Interviewer: The target is a DUF424 family protein from a Candidatus Woesearchaeota archaeon.

Target sequence: MIYVKLHQSEHSEILAVCDEELIGKTFTEEDKEIKVSKEFFQGELLSEEDTIKILKDCTNANIIGKKAINCALDAAIISKENIFSCGGIVHAQYYSLK

Starting binder sequence: SNLERLKELLKEIKKHVKKYGYILDDEMFQLHMKALATVVMIAEEKGDRKLLERTNMYLQQVMQAFVEKEPEVIKKLIKEVIAFFKKVIKNN

Here is the predicted structure of the unmutated complex.
Amino acid sequence: MIYVKLHQSEHSEILAVCDEELIGKTFTEEDKEIKVSKEFFQGELLSEEDTIKILKDCTNANIIGKKAINCALDAAIISKENIFSCGGIVHAQYYSLK
Amino acid sequence: SNLERLKELLKEIKKHVKKYGYILDDEMFQLHMKALATVVMIAEEKGDRKLLERTNMYLQQVMQAFVEKEPEVIKKLIKEVIAFFKKVIKNN
């Protein structure tokens, strides 16, 4: 299962997506840090199939974890060169410049 | 050029800071996202994987800070990202 949370403002939307088991954890590597904040990431628990559907239509996404990243690859919003690791966990960002 | 675009965006960011302080409202969020995306393009042009990775980290942090709205986190982050843009401009 994957945590998915949609954040909306007047002019922006951000989708926070992370593997269930990563919630609340912090990963560090050298001077890099990723916080899987409950406030930002702990939304609804969705299947991989439903996560892919939501990712296909997003404009900005913060994606953390192996399962979440595979969903984003399947949704065709990121590619392999957009994936990075920190403290043993993979992550990527999707953003629209339009 | 992407470098000229980054210089223009940094100027707008500094103008916004001077007028409103170190806040992350919708306009400042969009300015930061556009500037960070421009740095991604610069990194891709130069094949600079380390720059690309650093920029991606800031994209993650700016998105999270915009939602969480913690003033001291935002202030520290905006100062840090502005310094990062200046360094990118100086080095490219």
């Amino acid at each position: 299962m994957i945590y998915v949370k949609l954040h909306q403002s007047e002019h922006s939307e951000i989708l926070a997506v992370c593997d269930e088991e990563l919630i609340g954890k912090t990963f560090t590597e050298e001077d890099k840090e990723i916080k899987v904040s409950k406030e930002f990431f702990q939304g609804e628990l969705l299947s991989e199939e439903d996560t892919i559907k939501i990712l296909k239509d997003c404009t900005n996404a913060n994606i953390i974890g192996k399962k979440a990243i595979n969903c984003a690859l399947d949704a065709a919003i990121i590619s392999k060169e957009n994936i990075f690791s920190c403290g043993g966990i993979v992550h990527a960002q999707y953003y629209s410049l339009k | 050029s992407n470098l000229e675009r980054l210089k223009e965006l940094l100027k707008e960011i500094k103008k916004h800071v001077k007028k409103y302080g170190y806040i992350l409202d919708d306009e400042m969020f969009q300015l930061h996202m556009k500037a960070l995306a421009t740095v991604v393009m610069i990194a891709e042009e130069k094949g600079d994987r380390k720059l690309l990775e650093r920029t991606n980290m800031y994209l993650q942090q700016v998105m999270q800070a915009f939602v969480e709205k913690e003033p001291e986190v935002i202030k520290k982050l905006i100062k840090e990202v502005i310094a990062f843009f200046k360094k990118v401009i100086k080095n490219n």

Designer: All structures and binding effects discussed here are computed, not measured.

Interviewer: The first round makes Q60N+Q64N in the binder's third helix. What do these glutamines touch?

Designer: Q60 meets target N62 and Q93, with a backbone hydrogen bond to N62, while Q64 rests on target F40. The pair scores below the starting design, which remains the working design. The asparagines keep much the same partners, but binder E68 loses its packing against target E39. Shorter side chains may fit less snugly, though neither mutation can be blamed alone.

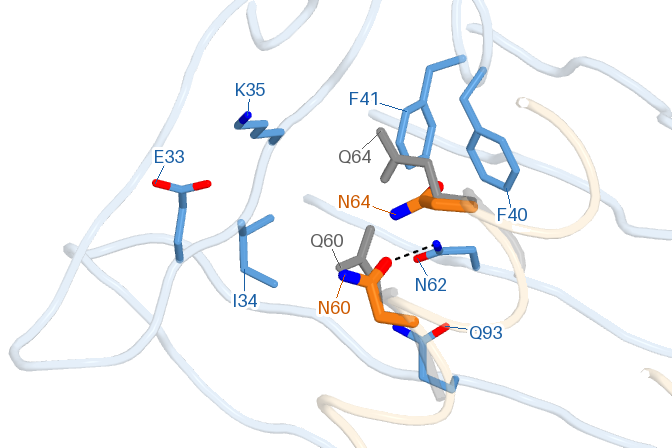
Q60N+Q64N near target F40, N62 and Q93, with old side chains gray, new ones orange and target residues blue. The close-ups each come from a single predicted structure, whose polar contacts are dashed; only those that persist from model to model count as bonds in the text.

Interviewer: What about E44K, in the second helix?

Designer: E44 has no lasting contact with the target. Predicted affinity is essentially unchanged, so the mutation is not kept. The lysine only grazes target N82, probably too lightly for the charge reversal to matter.

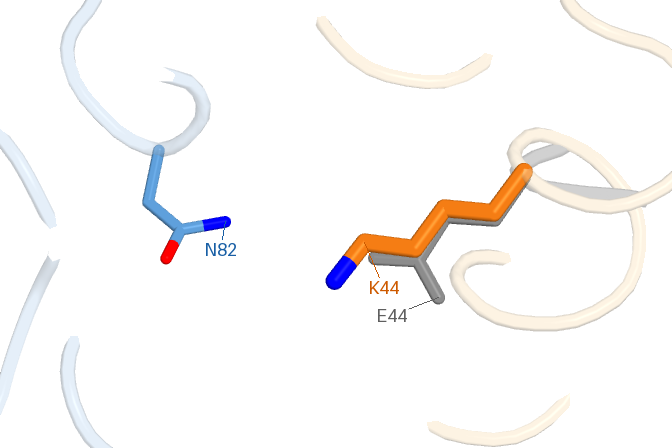
E44K beside target N82.

Interviewer: And M57Q, in the third helix?

Designer: M57 lies against target K32. The variant scores level with the working design, and methionine stays. Glutamine also reaches K32, although binder Q60 loses its backbone hydrogen bond to target N62. A flexible side chain of similar length seems to do a similar job.

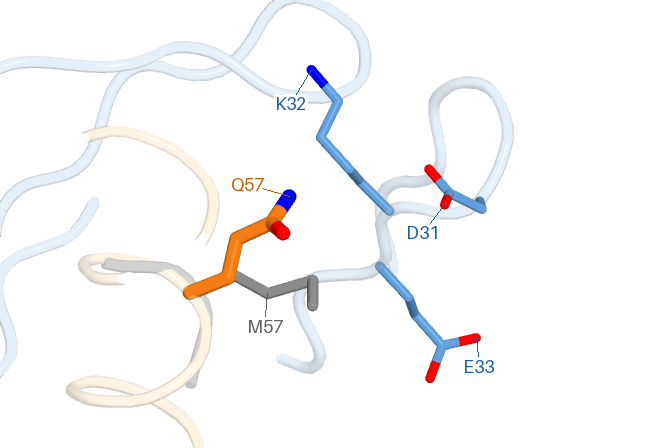
M57Q with target D31, K32 and E33.

Interviewer: Next door, N56W brings in a large ring. What does it replace?

Designer: An asparagine that touches target F84 and Q93 and hydrogen-bonds to H91. The mutation is predicted to impair binding and is dropped. Tryptophan spreads over target N82, F84, A92, Q93 and Y95 and bonds to the N82 backbone. However, the H91 bond goes, as does binder R49's bond to the target I83 backbone. The ring may be crowding the site despite its extra contacts.

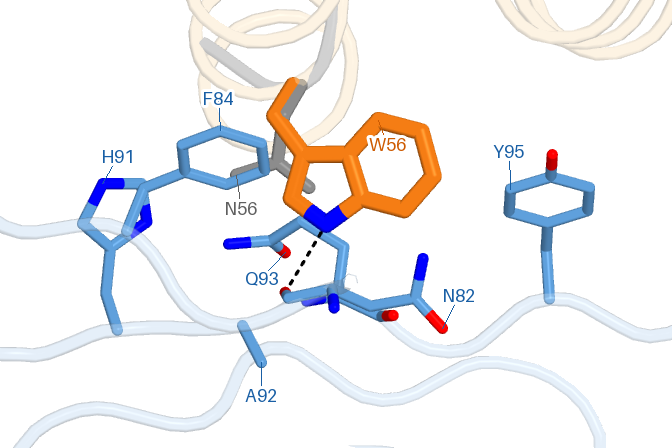
N56W among target N82, F84, H91, Q93 and Y95.

Interviewer: How does V67Q+E68R fare, at the end of that helix?

Designer: V67 sits against target H7 and F40. E68 hydrogen-bonds to target S37 and lies against the like-charged E39. The pair is inferior by the score, so both originals stay. Q67 retains only H7, and R68 finds no stable partner, even with an opposite charge nearby. Losing the F40 and S37 contacts could explain the result.

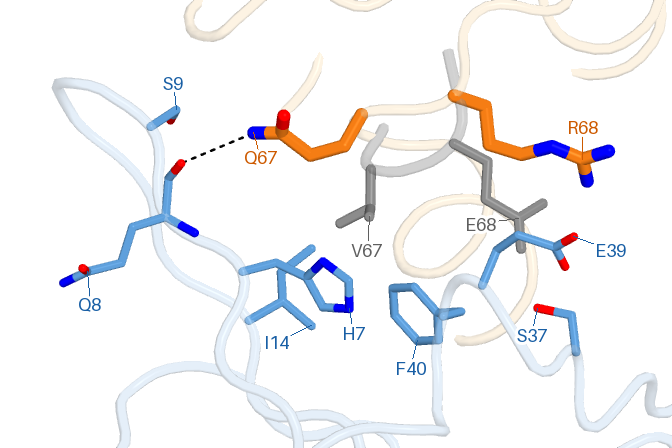
V67Q+E68R near target H7, S37, E39 and F40.

Interviewer: Back in the second helix, what does M41F do?

Designer: M41 just brushes target L97. The score hardly moves, and the working design stands. Phenylalanine makes fuller contact with L97, but covering this last residue of the target chain apparently adds little.

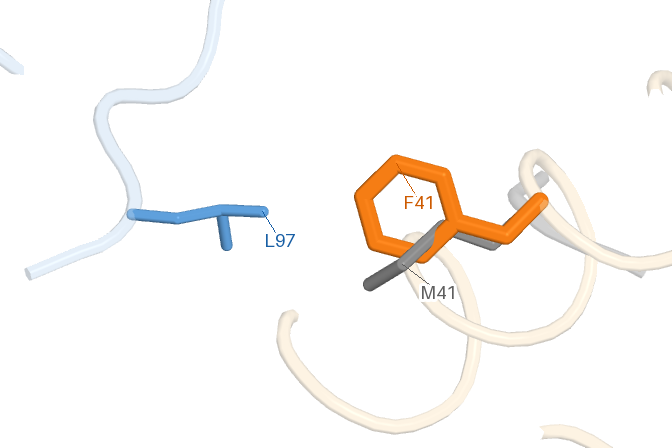
M41F beside target L97.

Interviewer: Y58F removes a hydroxyl in the third helix. Does the tyrosine touch the target?

Designer: Not consistently. This variant scores above the working design and takes its place. Phenylalanine makes no lasting target contact either, and binder R54 loses its salt bridge to target D31, so the contacts don't explain the gain. An effect on the binder's own packing is possible.

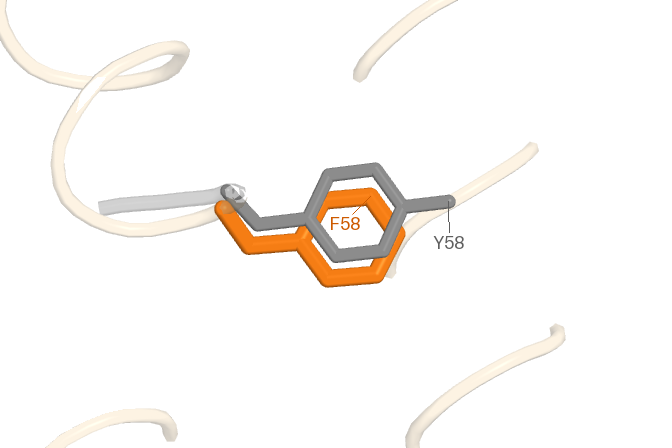
Y58F, with no target residue close enough to be drawn.

Interviewer: What is the setting for K34F+L59H?

Designer: Binder K34, in the second helix, skims target L97, and L59, in the third, lies across target Q93 and Y95. Predicted affinity is far lower, and the pair is discarded. F34 reaches Y95 and L97, while H59 keeps leucine's partners. Elsewhere, binder Q60 and Q64 lose hydrogen bonds to target N62 and S37, and binder F66 leaves target I14. The new rings may shift how the binder sits, but their effects can't be separated.

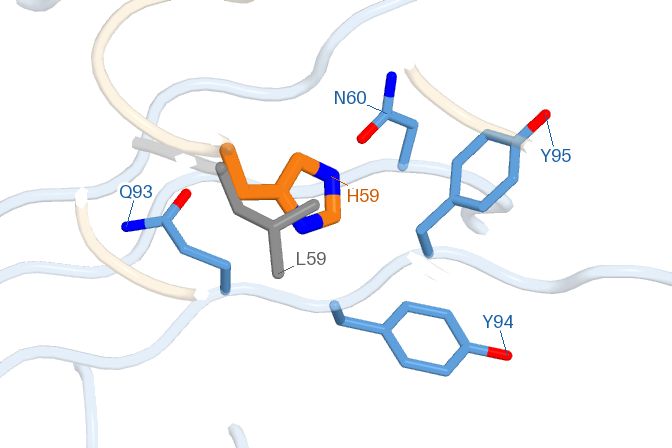
L59H with target N60, Q93, Y94 and Y95.

Interviewer: What happens with V67N?

Designer: Valine covers target H7 and F40, and replacing it is predicted to weaken binding, so it stays. Asparagine hydrogen-bonds to H7 but gives up F40, and binder Q64 loses its bond to target S37. Both amides tried at 67 let go of F40, which suggests that this aromatic ring wants a nonpolar neighbor.

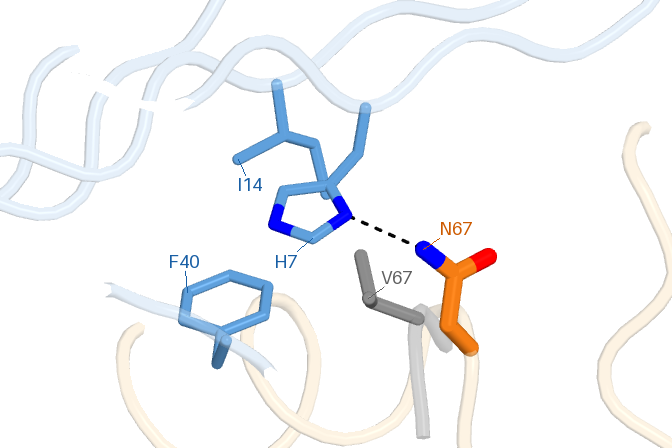
V67N near target H7, I14 and F40.

Interviewer: And Q60L?

Designer: Binder Q60 contacts target N62 and Q93. Leucine scores below it and is not adopted. It touches target I34 and Q93 and keeps the backbone bond to N62, but no longer nestles against that residue. Binder Q64 also loses its bonds to target S37 and the K35 backbone. A shorter, branched side chain may suit this space poorly.

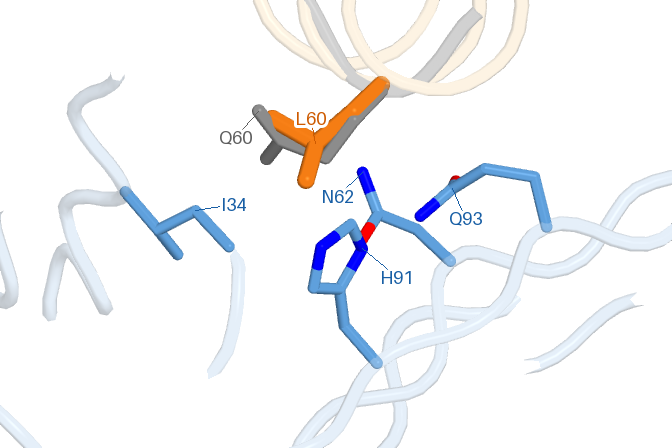
Q60L among target I34, N62, H91 and Q93.

Interviewer: E53D+M63L makes two conservative swaps in the third helix. What is there beforehand?

Designer: E53 forms a salt bridge with target K32 and touches F84. M63 reaches target I14, N60, A61 and N62. The pair scores far below the working design and is set aside. D53 preserves both contacts, whereas L63 keeps only I14 and picks up Q93. Binder D26 and Q30 also lose bonds to target S9 and S12, respectively. That points toward methionine's lost reach, although neither mutation is tested alone.

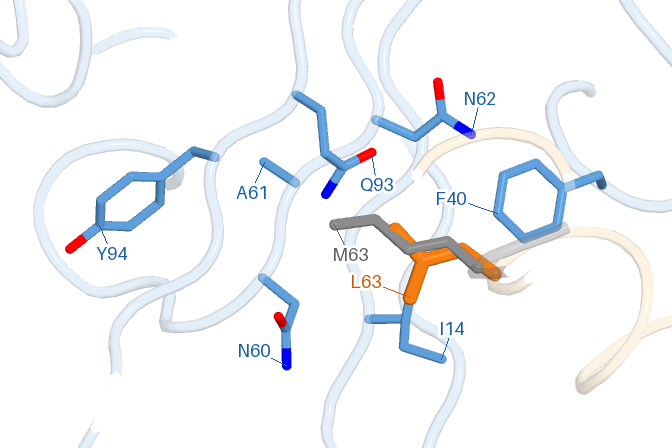
M63L with target I14, N60, A61, N62 and Q93.

Interviewer: Where does D26M+F66Y act?

Designer: Around a target loop. Binder D26, in the second helix, hydrogen-bonds to S9 and S12 and touches H11, close to the negative E10. Binder F66, in the third, covers S9, S12 and nearby I14. By the score the pair is inferior, and it isn't kept. M26 holds only H11, Y66 just grazes its partners, and binder Q30 loses its S12 bond. Either mutation could be loosening the hold on this loop.

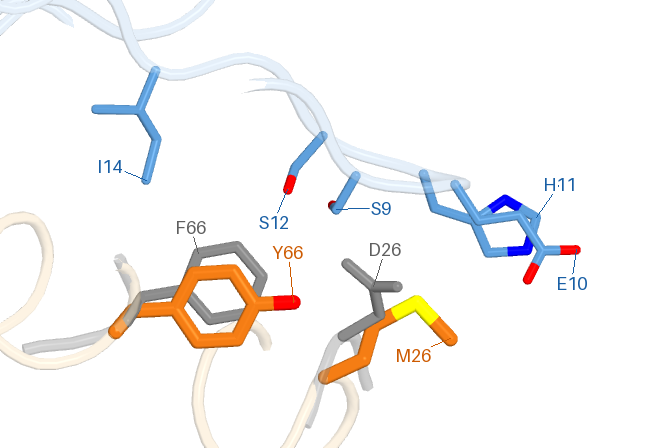
D26M+F66Y beside target S9, E10, H11, S12 and I14.

Interviewer: What does L59F give?

Designer: Leucine rests on target Q93 and Y95. Predicted affinity is lower with phenylalanine, so leucine remains. The ring meets the same residues, but binder M33 loses target Y95, M57 loses target K32, and Q60 loses its backbone bond to target N62. The added bulk probably displaces neighboring contacts.

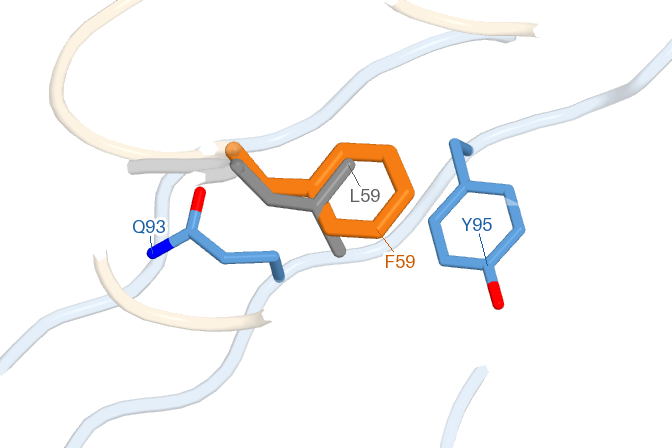
L59F against target Q93 and Y95.

Interviewer: And L59K, at the same spot?

Designer: It replaces the same leucine on Q93 and Y95, is predicted to impair binding severely, and is dropped. Lysine keeps only Q93. Binder Q30 gains a bond to Y95, but Q60 and Q64 lose theirs to target N62, K35 and S37. Taken with the histidine and phenylalanine variants, this suggests that 59 needs a compact, nonpolar side chain.

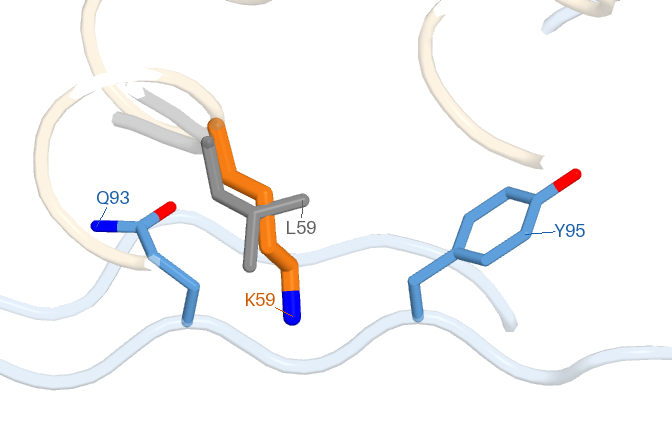
L59K near target Q93 and Y95.

Interviewer: What about D26E+N56G?

Designer: Binder D26 bonds to target S9 and S12, while N56 touches target F84 and bonds to H91. The pair is superior by the score and becomes the working design. E26 keeps both serine bonds and adds one to the target E10 backbone. G56 only brushes target Q93. Glutamate's reach may suit the loop, and glycine may let the helix settle closer, consistent with tryptophan's result there. Neither can be credited alone.

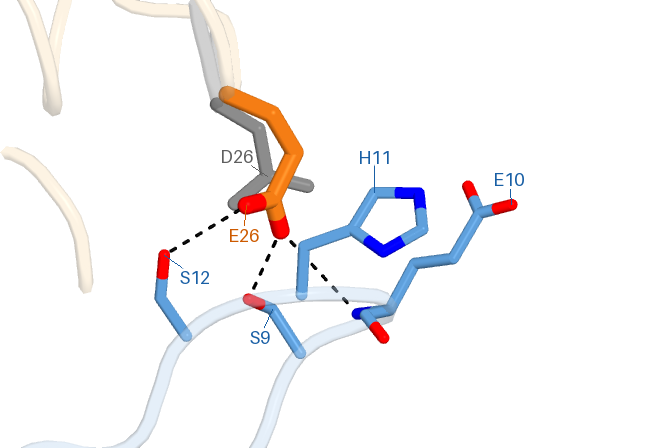
D26E with target S9, E10, H11 and S12.

Interviewer: How does A37I+L52Q compare with that?

Designer: Binder A37, in the second helix, touches target Y95 and L97, and L52, in the third, meets target F84. The two designs score about the same, so the pair is left out. I37 keeps only Y95, while Q52 retains F84 and bonds to the target E81 backbone. Small gains and losses may cancel.

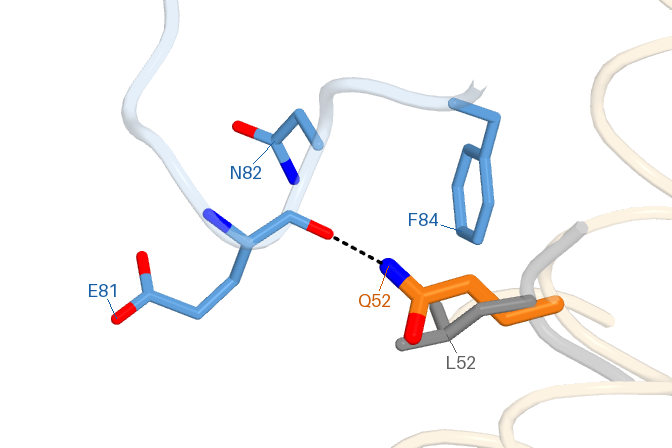
L52Q near target E81, N82 and F84.

Interviewer: What comes of Q60M?

Designer: Binder Q60 still lies against target N62 and Q93. Predicted affinity holds steady, and glutamine stays. Methionine keeps both partners and the backbone bond, and adds target I34. Since the leucine and asparagine variants score lower, a long, unbranched shape seems to matter more here than polarity.

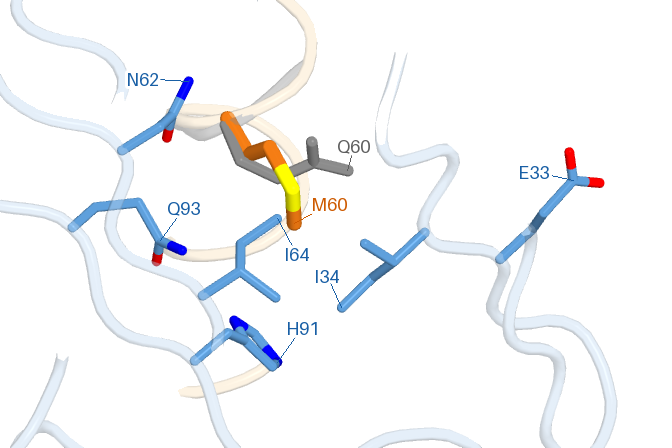
Q60M among target I34, N62, H91 and Q93.

Interviewer: And M57F?

Designer: Binder M57 now touches target K32 and I34. The mutation is predicted to improve binding and joins the working design. Phenylalanine keeps both partners, while binder R54 gains contact with K32, Q61 bonds to the target E33 backbone, and M33 regains target Y95. A rigid ring may cover the isoleucine and the lysine's carbon chain better than flexible methionine or glutamine can.

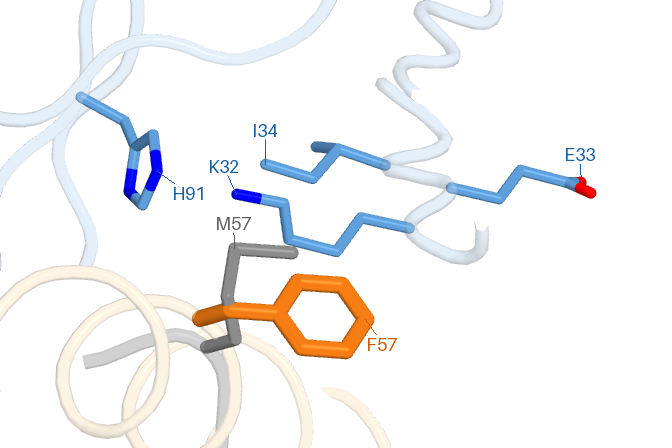
M57F with target K32, E33, I34 and H91.

Interviewer: What does M63K+E68M replace?

Designer: Binder M63 contacts target I14, A61 and N62, and E68 bonds to target S37 while touching E39 and F40. The pair scores below the working design and is not carried forward. K63 hydrogen-bonds to target N60, N62 and Q93 and the backbones of A61 and Y94, while M68 keeps only E39. Those bonds may not repay the cost of taking a charge out of water, or the lost S37 and F40 contacts may be responsible.

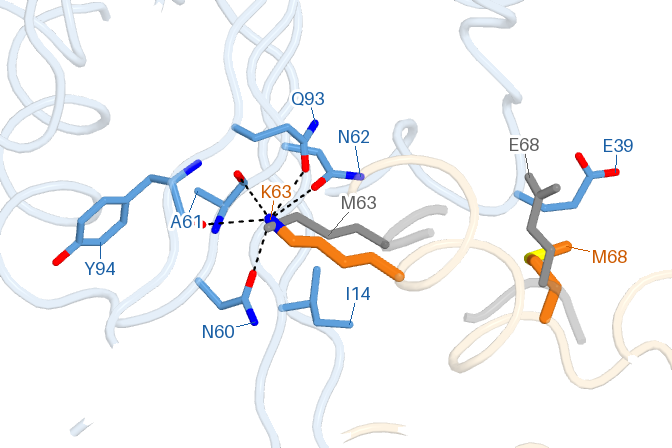
M63K+E68M near target I14, E39, N60, N62 and Q93.

Interviewer: Which design comes out best overall?

Designer: The one carrying D26E+N56G+M57F+Y58F. It scores far above the starting design, and its interface is confidently predicted.

Final binder sequence: SNLERLKELLKEIKKHVKKYGYILDEEMFQLHMKALATVVMIAEEKGDRKLLERTGFFLQQVMQAFVEKEPEVIKKLIKEVIAFFKKVIKNN

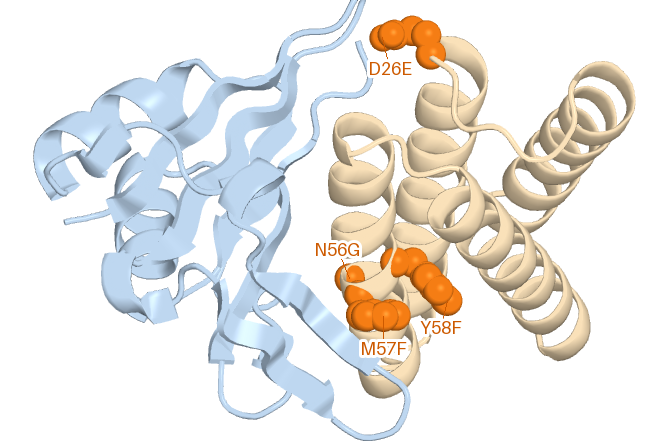
The final complex, with the target pale blue, the binder pale orange and side chains that differ from the start as orange spheres.

Interviewer: So what does this target want from a binder?

Designer: The predictions favor well-fitted nonpolar side chains along the third helix: phenylalanine at 57 against target K32 and I34, leucine at 59 on Q93 and Y95, and valine at 67 on H7 and F40. Position 60 suits a long, unbranched glutamine or methionine beside target N62. M63 and F66 cover target I14 and look worth keeping, though they are only changed in pairs. Away from the contacts, phenylalanine is preferred to tyrosine at 58.

Hydrogen bonds surround that core. Binder E26 and Q30 hold the target's S9 to S12 loop, Q64 and E68 engage target S37, and R49 reaches the backbone of target E81 and I83. Glutamate at 26 is favored in combination with glycine at 56.

The predictions argue against a bulky ring at 56, rings or charge at 59, shorter side chains at 60 and polar amides at 67. Extra contacts are not enough in themselves, particularly when they come at the expense of those made by neighboring residues.